User: The target is a YdhR family protein from Actinomycetota, possibly one domain of it.
Target sequence: MHAIMITFDLVDMSPERYARVSAELAPSFAAVPGLLTKLWLSDVDHTRRGGLYLFTDAPSADSFLASALARSVAQNPHFGDLNVQRFAVDETATALTQPGITVVPAPVTT
The binder is an 80-residue minibinder, and this starting design is the first template.
Starting design: SKEEKEAAIKEAVLFIALVLLQMGVEEMTEEEIAEGFREELKNIKASKEEIRAMVKEVSKDKSEEFRAALTAGMEAYLAQ

Predicted starting complex, target first:
């Protein structure tokens, strides 16, 4: 498994508008090949947002980062100080706290 | 190949649609959307029919306002 964290500041976009845009984009993220889950993130002040993406493998994460969807996020002028971090999942250690994580069912999508 | 050309057209049209979703129809002009089509399709040999079909497919589950804005930008591009 491979993890990606994308974070950014909201610039000239209200939390309410961000929520509407996020709801409209959610089906596009749910359809990403090899995406097992996306955790939608907010800091305590709701001014920095992002997602933690869990992919089945590194090639799926690479394909997402090259996709039209990822490019549209990266080029959004309302997303300031955009940061992208990628990690291979330490599956041995993760299994010690999440015994079933190695076989994760695909999320239910609409 | 034909499959590769169709995939390239889809990626181009999808990117423009995703940008429009993120900005909202009120923040983008018809000419800005047309410029998006011009930039994304500049290296793809696509017929007008192929582009129209893909715009219809990508936007079919969106609001009438969204479909109208994307279509108007597409038609402005095709008229050049």
């Amino acid at each position: 498994m491979h993890a990606i964290m994308i974070t950014f500041d909201l610039v000239d976009m209200s939390p309410e508008r961000y929520a509407r845009v996020s709801a409209e984009l959610a089906p596009s993220f749910a359809a990403v090949p090899g995406l097992l889950t996306k955790l939608w993130l907010s800091d305590v002040d709701h001014t920095r947002r992002g997602g933690l993406y869990l992919f089945t493998d590194a090639p799926s994460a690479d394909s997402f980062l090259a996709s039209a969807l990822a490019r549209s996020v990266a080029q959004n002028p309302h997303f300031g100080d955009l940061n992208v971090q990628r990690f291979a999942v330490d599956e041995t250690a993760t299994a010690l706290t999440q015994p079933g994580i190695t076989v994760v069912p695909a999320p239910v999508t609409t | 190949s034909k499959e590769e050309k169709e995939a390239a057209i889809k990626e181009a049209v999808l990117f423009i649609a995703l940008v429009l979703l993120q900005m909202g129809v009120e923040e983008m002009t018809e000419e800005e959307i047309a410029e998006g089509f011009r930039e994304e399709l500049k290296n793809i040999k696509a017929s007008k029919e192929e582009i129209r079909a893909m715009v219809k497919e990508v936007s079919k589950d969106k609001s009438e306002e969204f479909r109208a804005a994307l279509t108007a930008g597409m038609e402005a591009y095709l008229a050049q």
Every structure and every verdict on binding here is computed, not measured. First variant: L21K/E40D, with one replacement in the binder's helix 1 and one in helix 2. Does it raise binding?

Advisor: It doesn't; predicted binding falls by a large margin, and the template stays. In the template, the binder's L21 lies against the target's L25, and E40 forms a salt bridge with the target's R71. The variant gives no dependable pose, so its new contacts can't be read. A likely reason is that K21 puts a charge where a greasy side chain met leucine. D40 keeps the negative charge but is shorter, and its share of the loss is unknown.

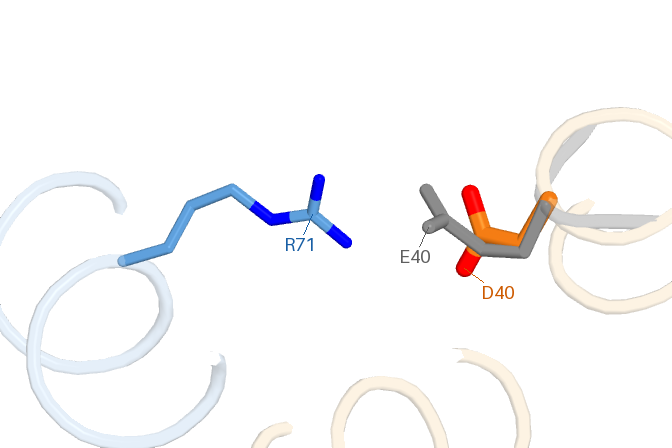
E40D beside the target's R71, with the old side chain in gray, the new one in orange and the target in blue. Each close-up shows one of several predicted models, with close polar atoms joined by dashes; the text follows the consensus of the predictions, so the two can differ.

User: Next is M23Q/E27D, at the end of helix 1 and in the loop after it. Is this variant a poorer binder of the target than the template?

Advisor: No, an equivalent binder, by prediction, so the template is kept. M23 touches the target's P77 and H78, and its backbone hydrogen-bonds to the target's R17. Q23 keeps the backbone bond and the P77 contact but loses H78. D27 keeps E27's salt bridge with R17. Nearby, L14 gains contact with A68, while Q22 loses a hydrogen bond to the backbone of S72. The level result probably reflects how much is preserved, above all the negative charge facing R17.

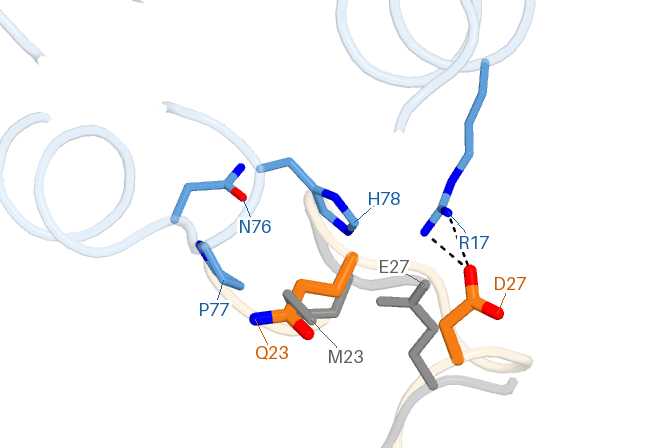
M23Q and E27D near the target's R17, N76, P77 and H78.

User: Now F15Y/L18V, both on helix 1. Would this variant be a stronger or a weaker candidate for binding the target?

Advisor: Weaker, it seems, and by a wide predicted margin; the template stays. F15 rests on the target's R71, S72 and Q75, and L18 on A68 and L69. No trustworthy pose comes back for the variant, so neither new side chain can be followed. V18 is smaller than leucine and may fill the space over A68 and L69 less well, but this pair alone can't separate it from Y15.

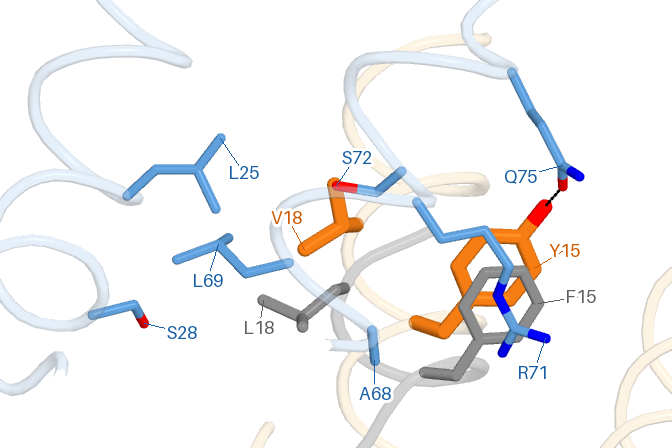
F15Y and L18V near the target's L25, S28, A68, L69, R71, S72 and Q75.

User: Take L14S/F15I, neighbours on helix 1. Is it likely to hurt the interaction with the target?

Advisor: Yes, it likely hurts it badly, and the template is unchanged. L14 makes only slight contact with the target's A68, whereas F15 covers R71, S72 and Q75. The variant has no reliable predicted pose. One plausible reason is that I15 lacks the aromatic ring F15 lays on that surface, though S14 also swaps a greasy side chain for a small polar one.

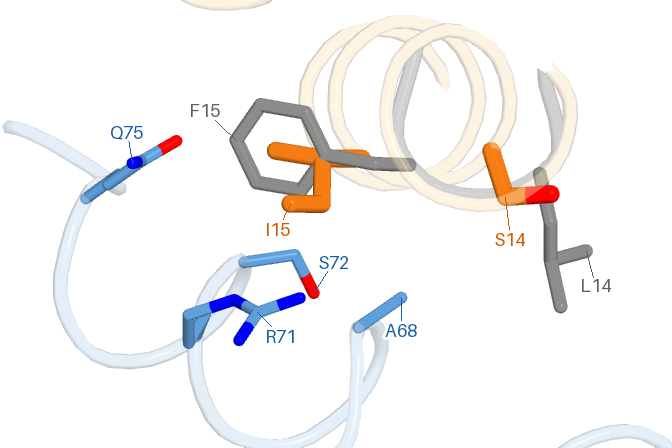
L14S and F15I near the target's A68, R71, S72 and Q75.

User: What about F15L/L21Q, again on helix 1? Harmful or helpful?

Advisor: Harmful, apparently: predicted binding is plainly worse, and the template holds. Yet L15 still touches R71, S72 and Q75, and Q21 still touches L25. V19 even gains contact with S72, while Q22 loses its hydrogen bond to the backbone of S72. The contact list therefore doesn't fully explain the drop. Q21 may be a poorer match for L25 because it is polar, but F15L could contribute as well.

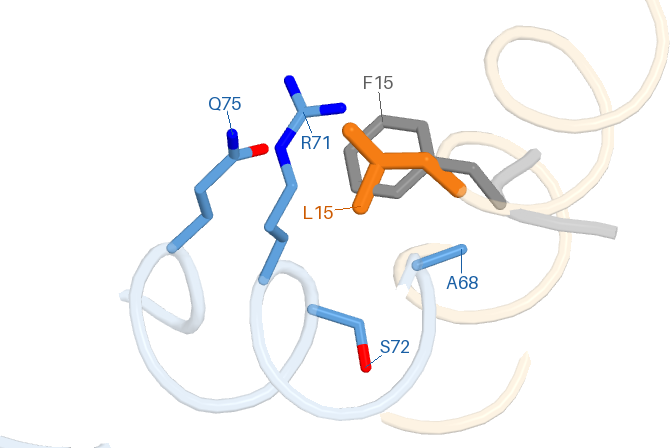
F15L near the target's A68, R71, S72 and Q75.

User: With L14P/E40V, which touches helix 1 and helix 2, is binding to the target tightened or loosened?

Advisor: Loosened, by the look of it, and severely in the predictions; the template remains. L14 has little contact with A68 to lose, while E40 holds the salt bridge with the target's R71. No pose can be relied on here. Proline is well known to disrupt helices, and P14 sits within the helix that carries most of the interface, so that is a likely cause. V40 also removes the charge that pairs with R71.

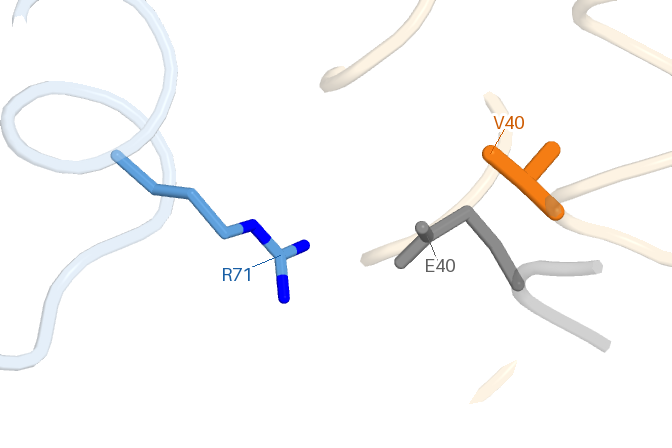
E40V beside the target's R71.

User: Next, F15Y/L18F on helix 1. Does it raise binding?

Advisor: It does, by a large predicted margin, and this variant becomes the template. Y15 stays on R71 and S72 but no longer touches Q75. F18 keeps L18's contacts with A68 and L69 and adds S28, on the target's other helix. The earlier variant with Y15 and V18 fared far worse, so with Y15 in place, phenylalanine is strongly favored over valine at position 18. Its larger aromatic side chain probably fills the space between the two target helices better.

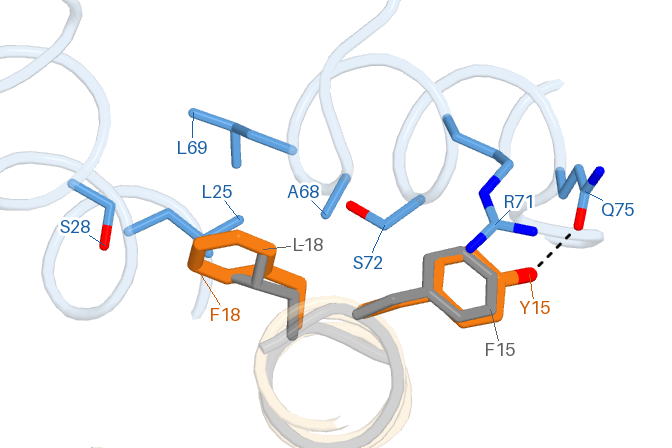
F15Y and L18F near the target's L25, S28, A68, L69, R71, S72 and Q75.

User: On that template, try L21F/E27G, in helix 1 and the following loop. Is this a poorer binder of the target than the template?

Advisor: Yes, a much poorer binder, by prediction, so the template is kept. F21 still covers L25 and adds E24, so contact at that position isn't what is missing. G27, having no side chain, loses both the contact and the salt bridge that E27 made with the target's R17. That loss is a reasonable suspect, although F21 may also fit badly in ways the contacts don't show.

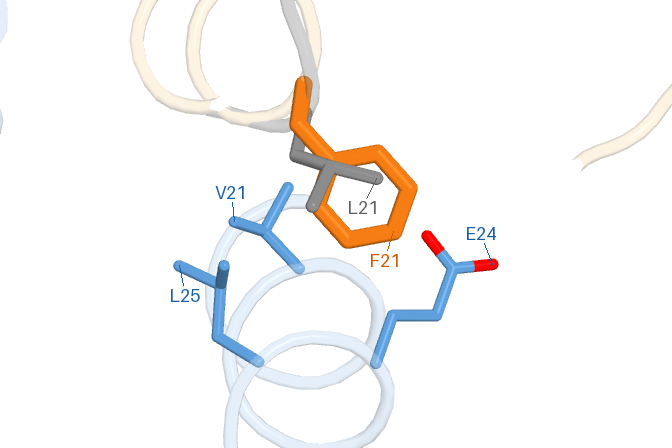
L21F near the target's V21, E24 and L25.

User: L21M/Q22Y changes two adjacent residues on helix 1. Would it be a stronger or a weaker candidate for binding the target?

Advisor: Stronger, it seems: the prediction is clearly better, and this becomes the template. M21 keeps L25 and adds E24. Q22 touched V21, L25 and S72 and hydrogen-bonded to S72 and N76. Y22 gives up those hydrogen bonds but covers V21, L25, S72, V73, N76 and F79. The broad aromatic side chain probably suits this mostly greasy patch, though the gain belongs to the pair.

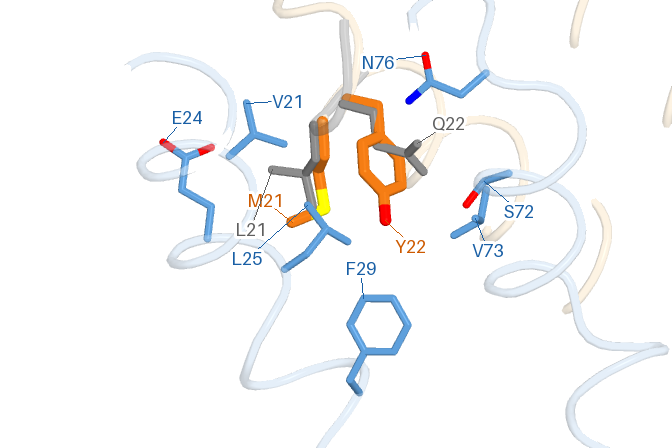
L21M and Q22Y near the target's V21, E24, L25, F29, S72, V73 and N76.

User: Now F18M/E40I, one replacement on each binder helix. Is it likely to hurt the interaction with the target?

Advisor: Yes, it likely hurts it a great deal, and the template stays. F18 now touches L25, S28, A68 and L69, and E40 pairs with R71. The variant gives no pose firm enough to interpret. M18 is greasy but not aromatic, and I40 can't form a salt bridge; either change could plausibly cost binding, and the two can't be separated.

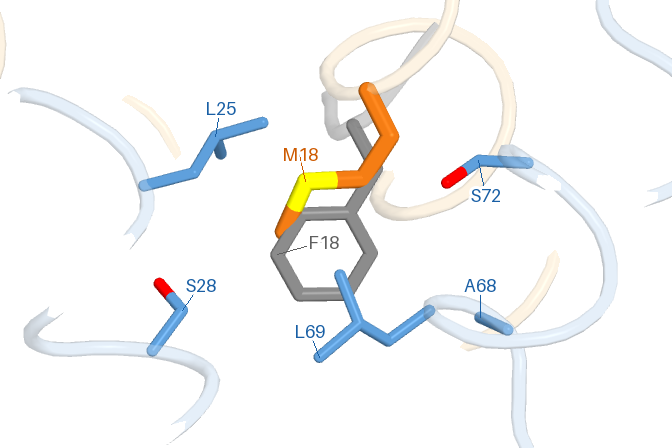
F18M near the target's L25, S28, A68, L69 and S72.

User: F18L/Y22Q puts the starting residues back at both helix 1 positions. Harmful or helpful?

Advisor: Harmful, apparently, with predicted binding plainly worse, so the template is retained. L18 keeps A68 and L69 but loses L25 and S28. Q22 recovers hydrogen bonds to S72 and N76 but loses V21, V73 and F79. L14 gains contact with A68. The likely reason is the loss of aromatic surface, which the regained polar contacts don't seem to offset.

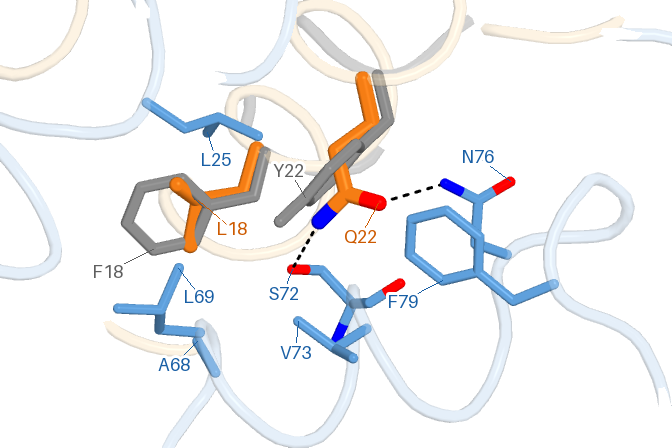
F18L and Y22Q near the target's L25, A68, L69, S72, V73, N76 and F79.

User: With E11K/Y22W, both on helix 1, is binding to the target tightened or loosened?

Advisor: Seemingly neither; the prediction is about level, and the template stays. E11 hydrogen-bonds to the backbone of the target's A68, and K11 bonds to the backbone of A66 instead. W22 keeps most of Y22's contacts, loses N76, and gains F29 and a hydrogen bond to S72. Tryptophan is also large and aromatic, which may be why little changes.

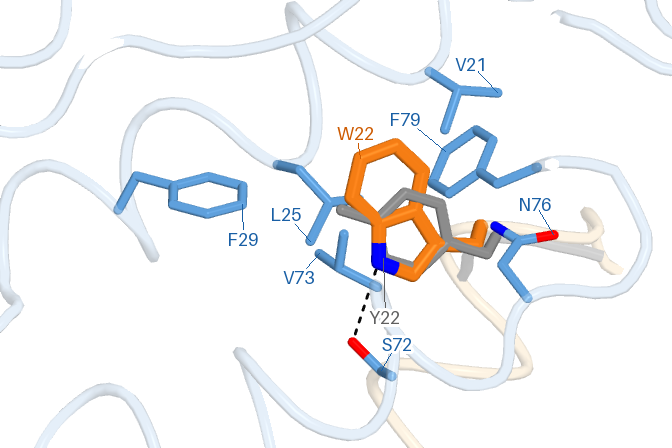
Y22W near the target's V21, L25, F29, S72, V73, N76 and F79.

User: Next comes L14F/M21R on helix 1. Does it raise binding?

Advisor: It doesn't; it lowers predicted binding sharply, and the template holds. L14 only grazes A68, while M21 lies on E24 and L25. The variant's pose is too uncertain to read. R21 could in principle pair with the acidic E24, but it also brings a charge to L25, which may be the problem. F14 adds bulk nearby and can't be excluded.

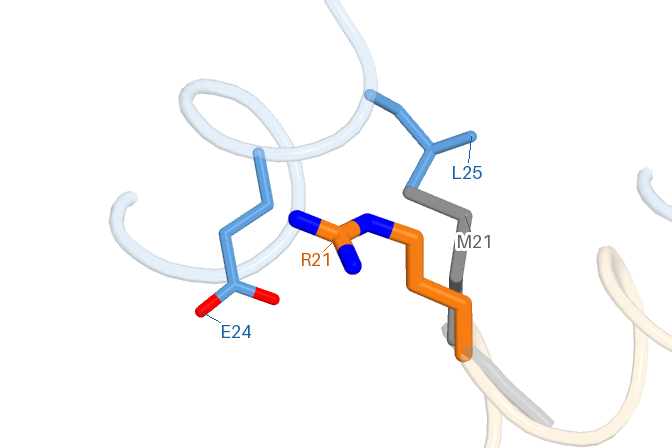
M21R near the target's E24 and L25.

User: M23E/E27N moves a negative charge from the loop to the end of helix 1. Is this variant a poorer binder of the target than the template?

Advisor: No, it is a better binder, by a plain predicted margin, and it becomes the template. M23 touched P77 and H78; E23 hydrogen-bonds to H78, and its backbone keeps the bond to R17. E27 had a salt bridge with R17 and a hydrogen bond to H78, whereas N27 has only slight contact with R17. Y22 gains a backbone hydrogen bond to R17 and loses V73. An acidic side chain probably suits H78 at position 23, well enough that the salt bridge from 27 can be spared here.

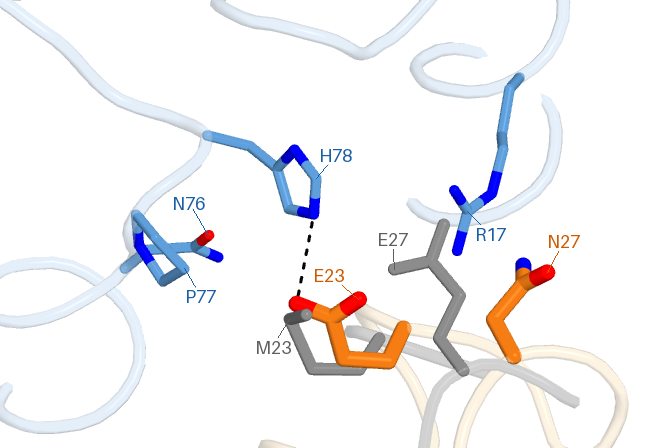
M23E and E27N near the target's R17, N76, P77 and H78.

User: E11N/E40M removes one negative charge from each binder helix. Would it be a stronger or a weaker candidate for binding the target?

Advisor: Weaker, it seems, by a plain predicted margin; the template is unchanged. N11 loses E11's hydrogen bond to the backbone of A68 and keeps only slight contact there. M40 still touches R71 but without a salt bridge. Y22 regains V73. Losing polar and charged partners probably matters more than that gain, though the blame can't be divided between 11 and 40.

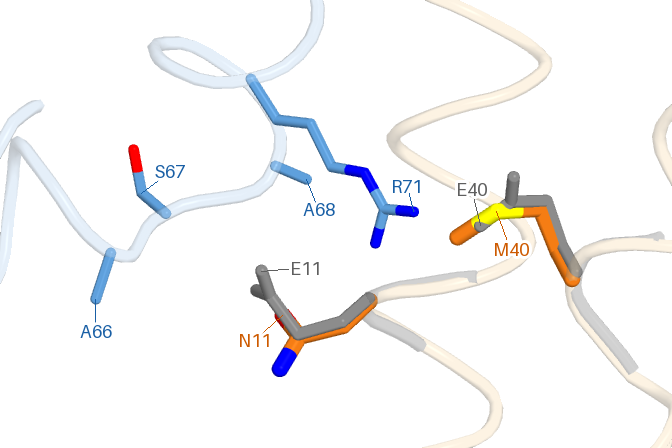
E11N and E40M near the target's A66, S67, A68 and R71.

User: Consider F18I/M21L, two greasy-for-greasy replacements on helix 1. Is it likely to hurt the interaction with the target?

Advisor: Yes, it likely hurts it severely, and the template stays. F18 touches L25, S28, A68, L69 and S72; I18 loses S28 and A68. L21 keeps L25 but loses E24, while its backbone gains a hydrogen bond to R17. Y22 swaps S72 for M13. The likeliest reason is that I18 is smaller and not aromatic, so it covers less of the target, but M21L may add to the loss.

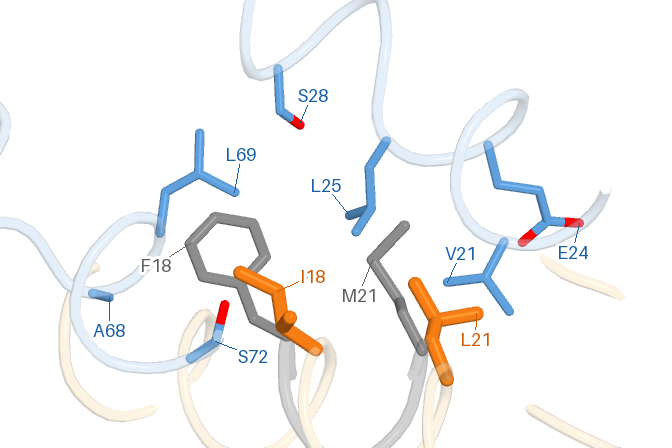
F18I and M21L near the target's V21, E24, L25, S28, A68, L69 and S72.

User: Then N27S/E40L, in the loop and on helix 2. Harmful or helpful?

Advisor: Harmful, apparently: predicted binding is plainly worse, and the template is kept. N27 had only slight contact with R17, and S27 has no steady contact at all. L40 loses the salt bridge with R71 and hardly meets it. With so little at stake at 27, the lost charge pairing at 40 is the likelier cause, though the variant doesn't prove it.

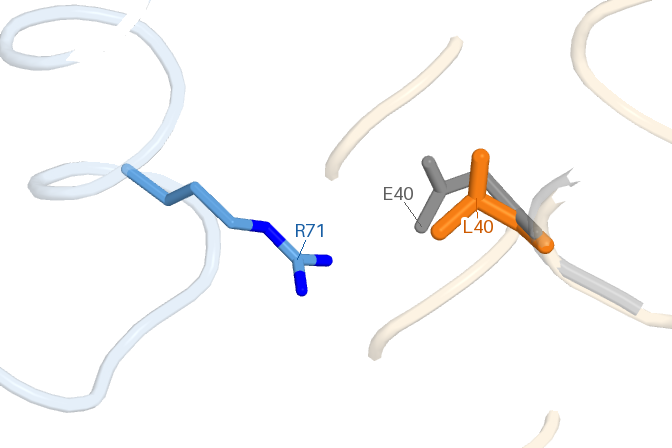
E40L beside the target's R71.

User: Which design is the overall best, then?

Advisor: The template set by M23E/E27N. Relative to the start it carries F15Y, L18F, L21M, Q22Y, M23E and E27N, and its predicted binding is far better.
Final design: SKEEKEAAIKEAVLYIAFVLMYEGVENMTEEEIAEGFREELKNIKASKEEIRAMVKEVSKDKSEEFRAALTAGMEAYLAQ

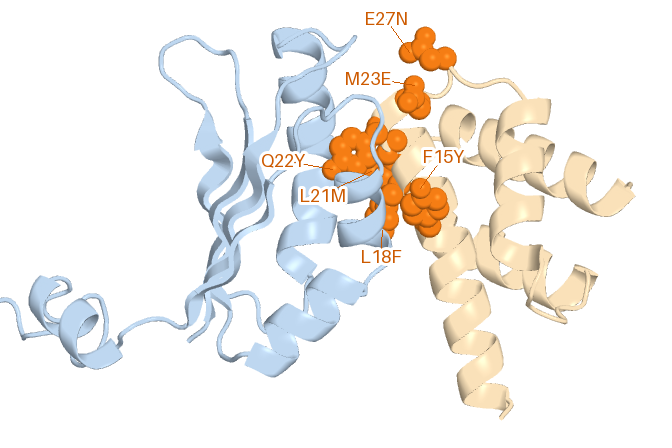
The whole final complex, with the target in pale blue, the binder in pale orange and the side chains that differ from the start as orange spheres.

User: What does this target want from a binder?

Advisor: The predictions favor a helix whose aromatic and greasy side chains cover the groove between two target helices, with charged or polar partners around the edge.

Position 18 is the clearest case. Phenylalanine reaches L25, S28, A68, L69 and S72, and every variant with valine, methionine, leucine or isoleucine there does worse, though only valine is compared with the same partner replacement. Position 22 favors a large aromatic: tyrosine does well, tryptophan comes out level alongside E11K, and glutamine is weaker in a paired test. At 15, an aromatic over R71 and S72 looks sensible, since leucine and isoleucine appear only in losing pairs. Position 21, against L25, seems to want an uncharged, flexible greasy side chain such as methionine. Lysine, arginine, glutamine and phenylalanine all sit in losing variants, as does a return to leucine, but always with a second replacement.

At the edge, keep glutamate at 40 to pair with R71: every variant that changes it does worse, even the one with aspartate, though never in isolation. At 23, glutamate suits H78. Position 27 depends on its surroundings: an acid there can pair with R17, but asparagine is acceptable once E23 is present. Position 11 should keep a side chain able to hydrogen-bond to the target's backbone near A66 and A68, which glutamate and lysine both do.

What to avoid, then, is charge against L25, smaller or non-aromatic side chains at 18, loss of the acid facing R71, and probably proline within helix 1.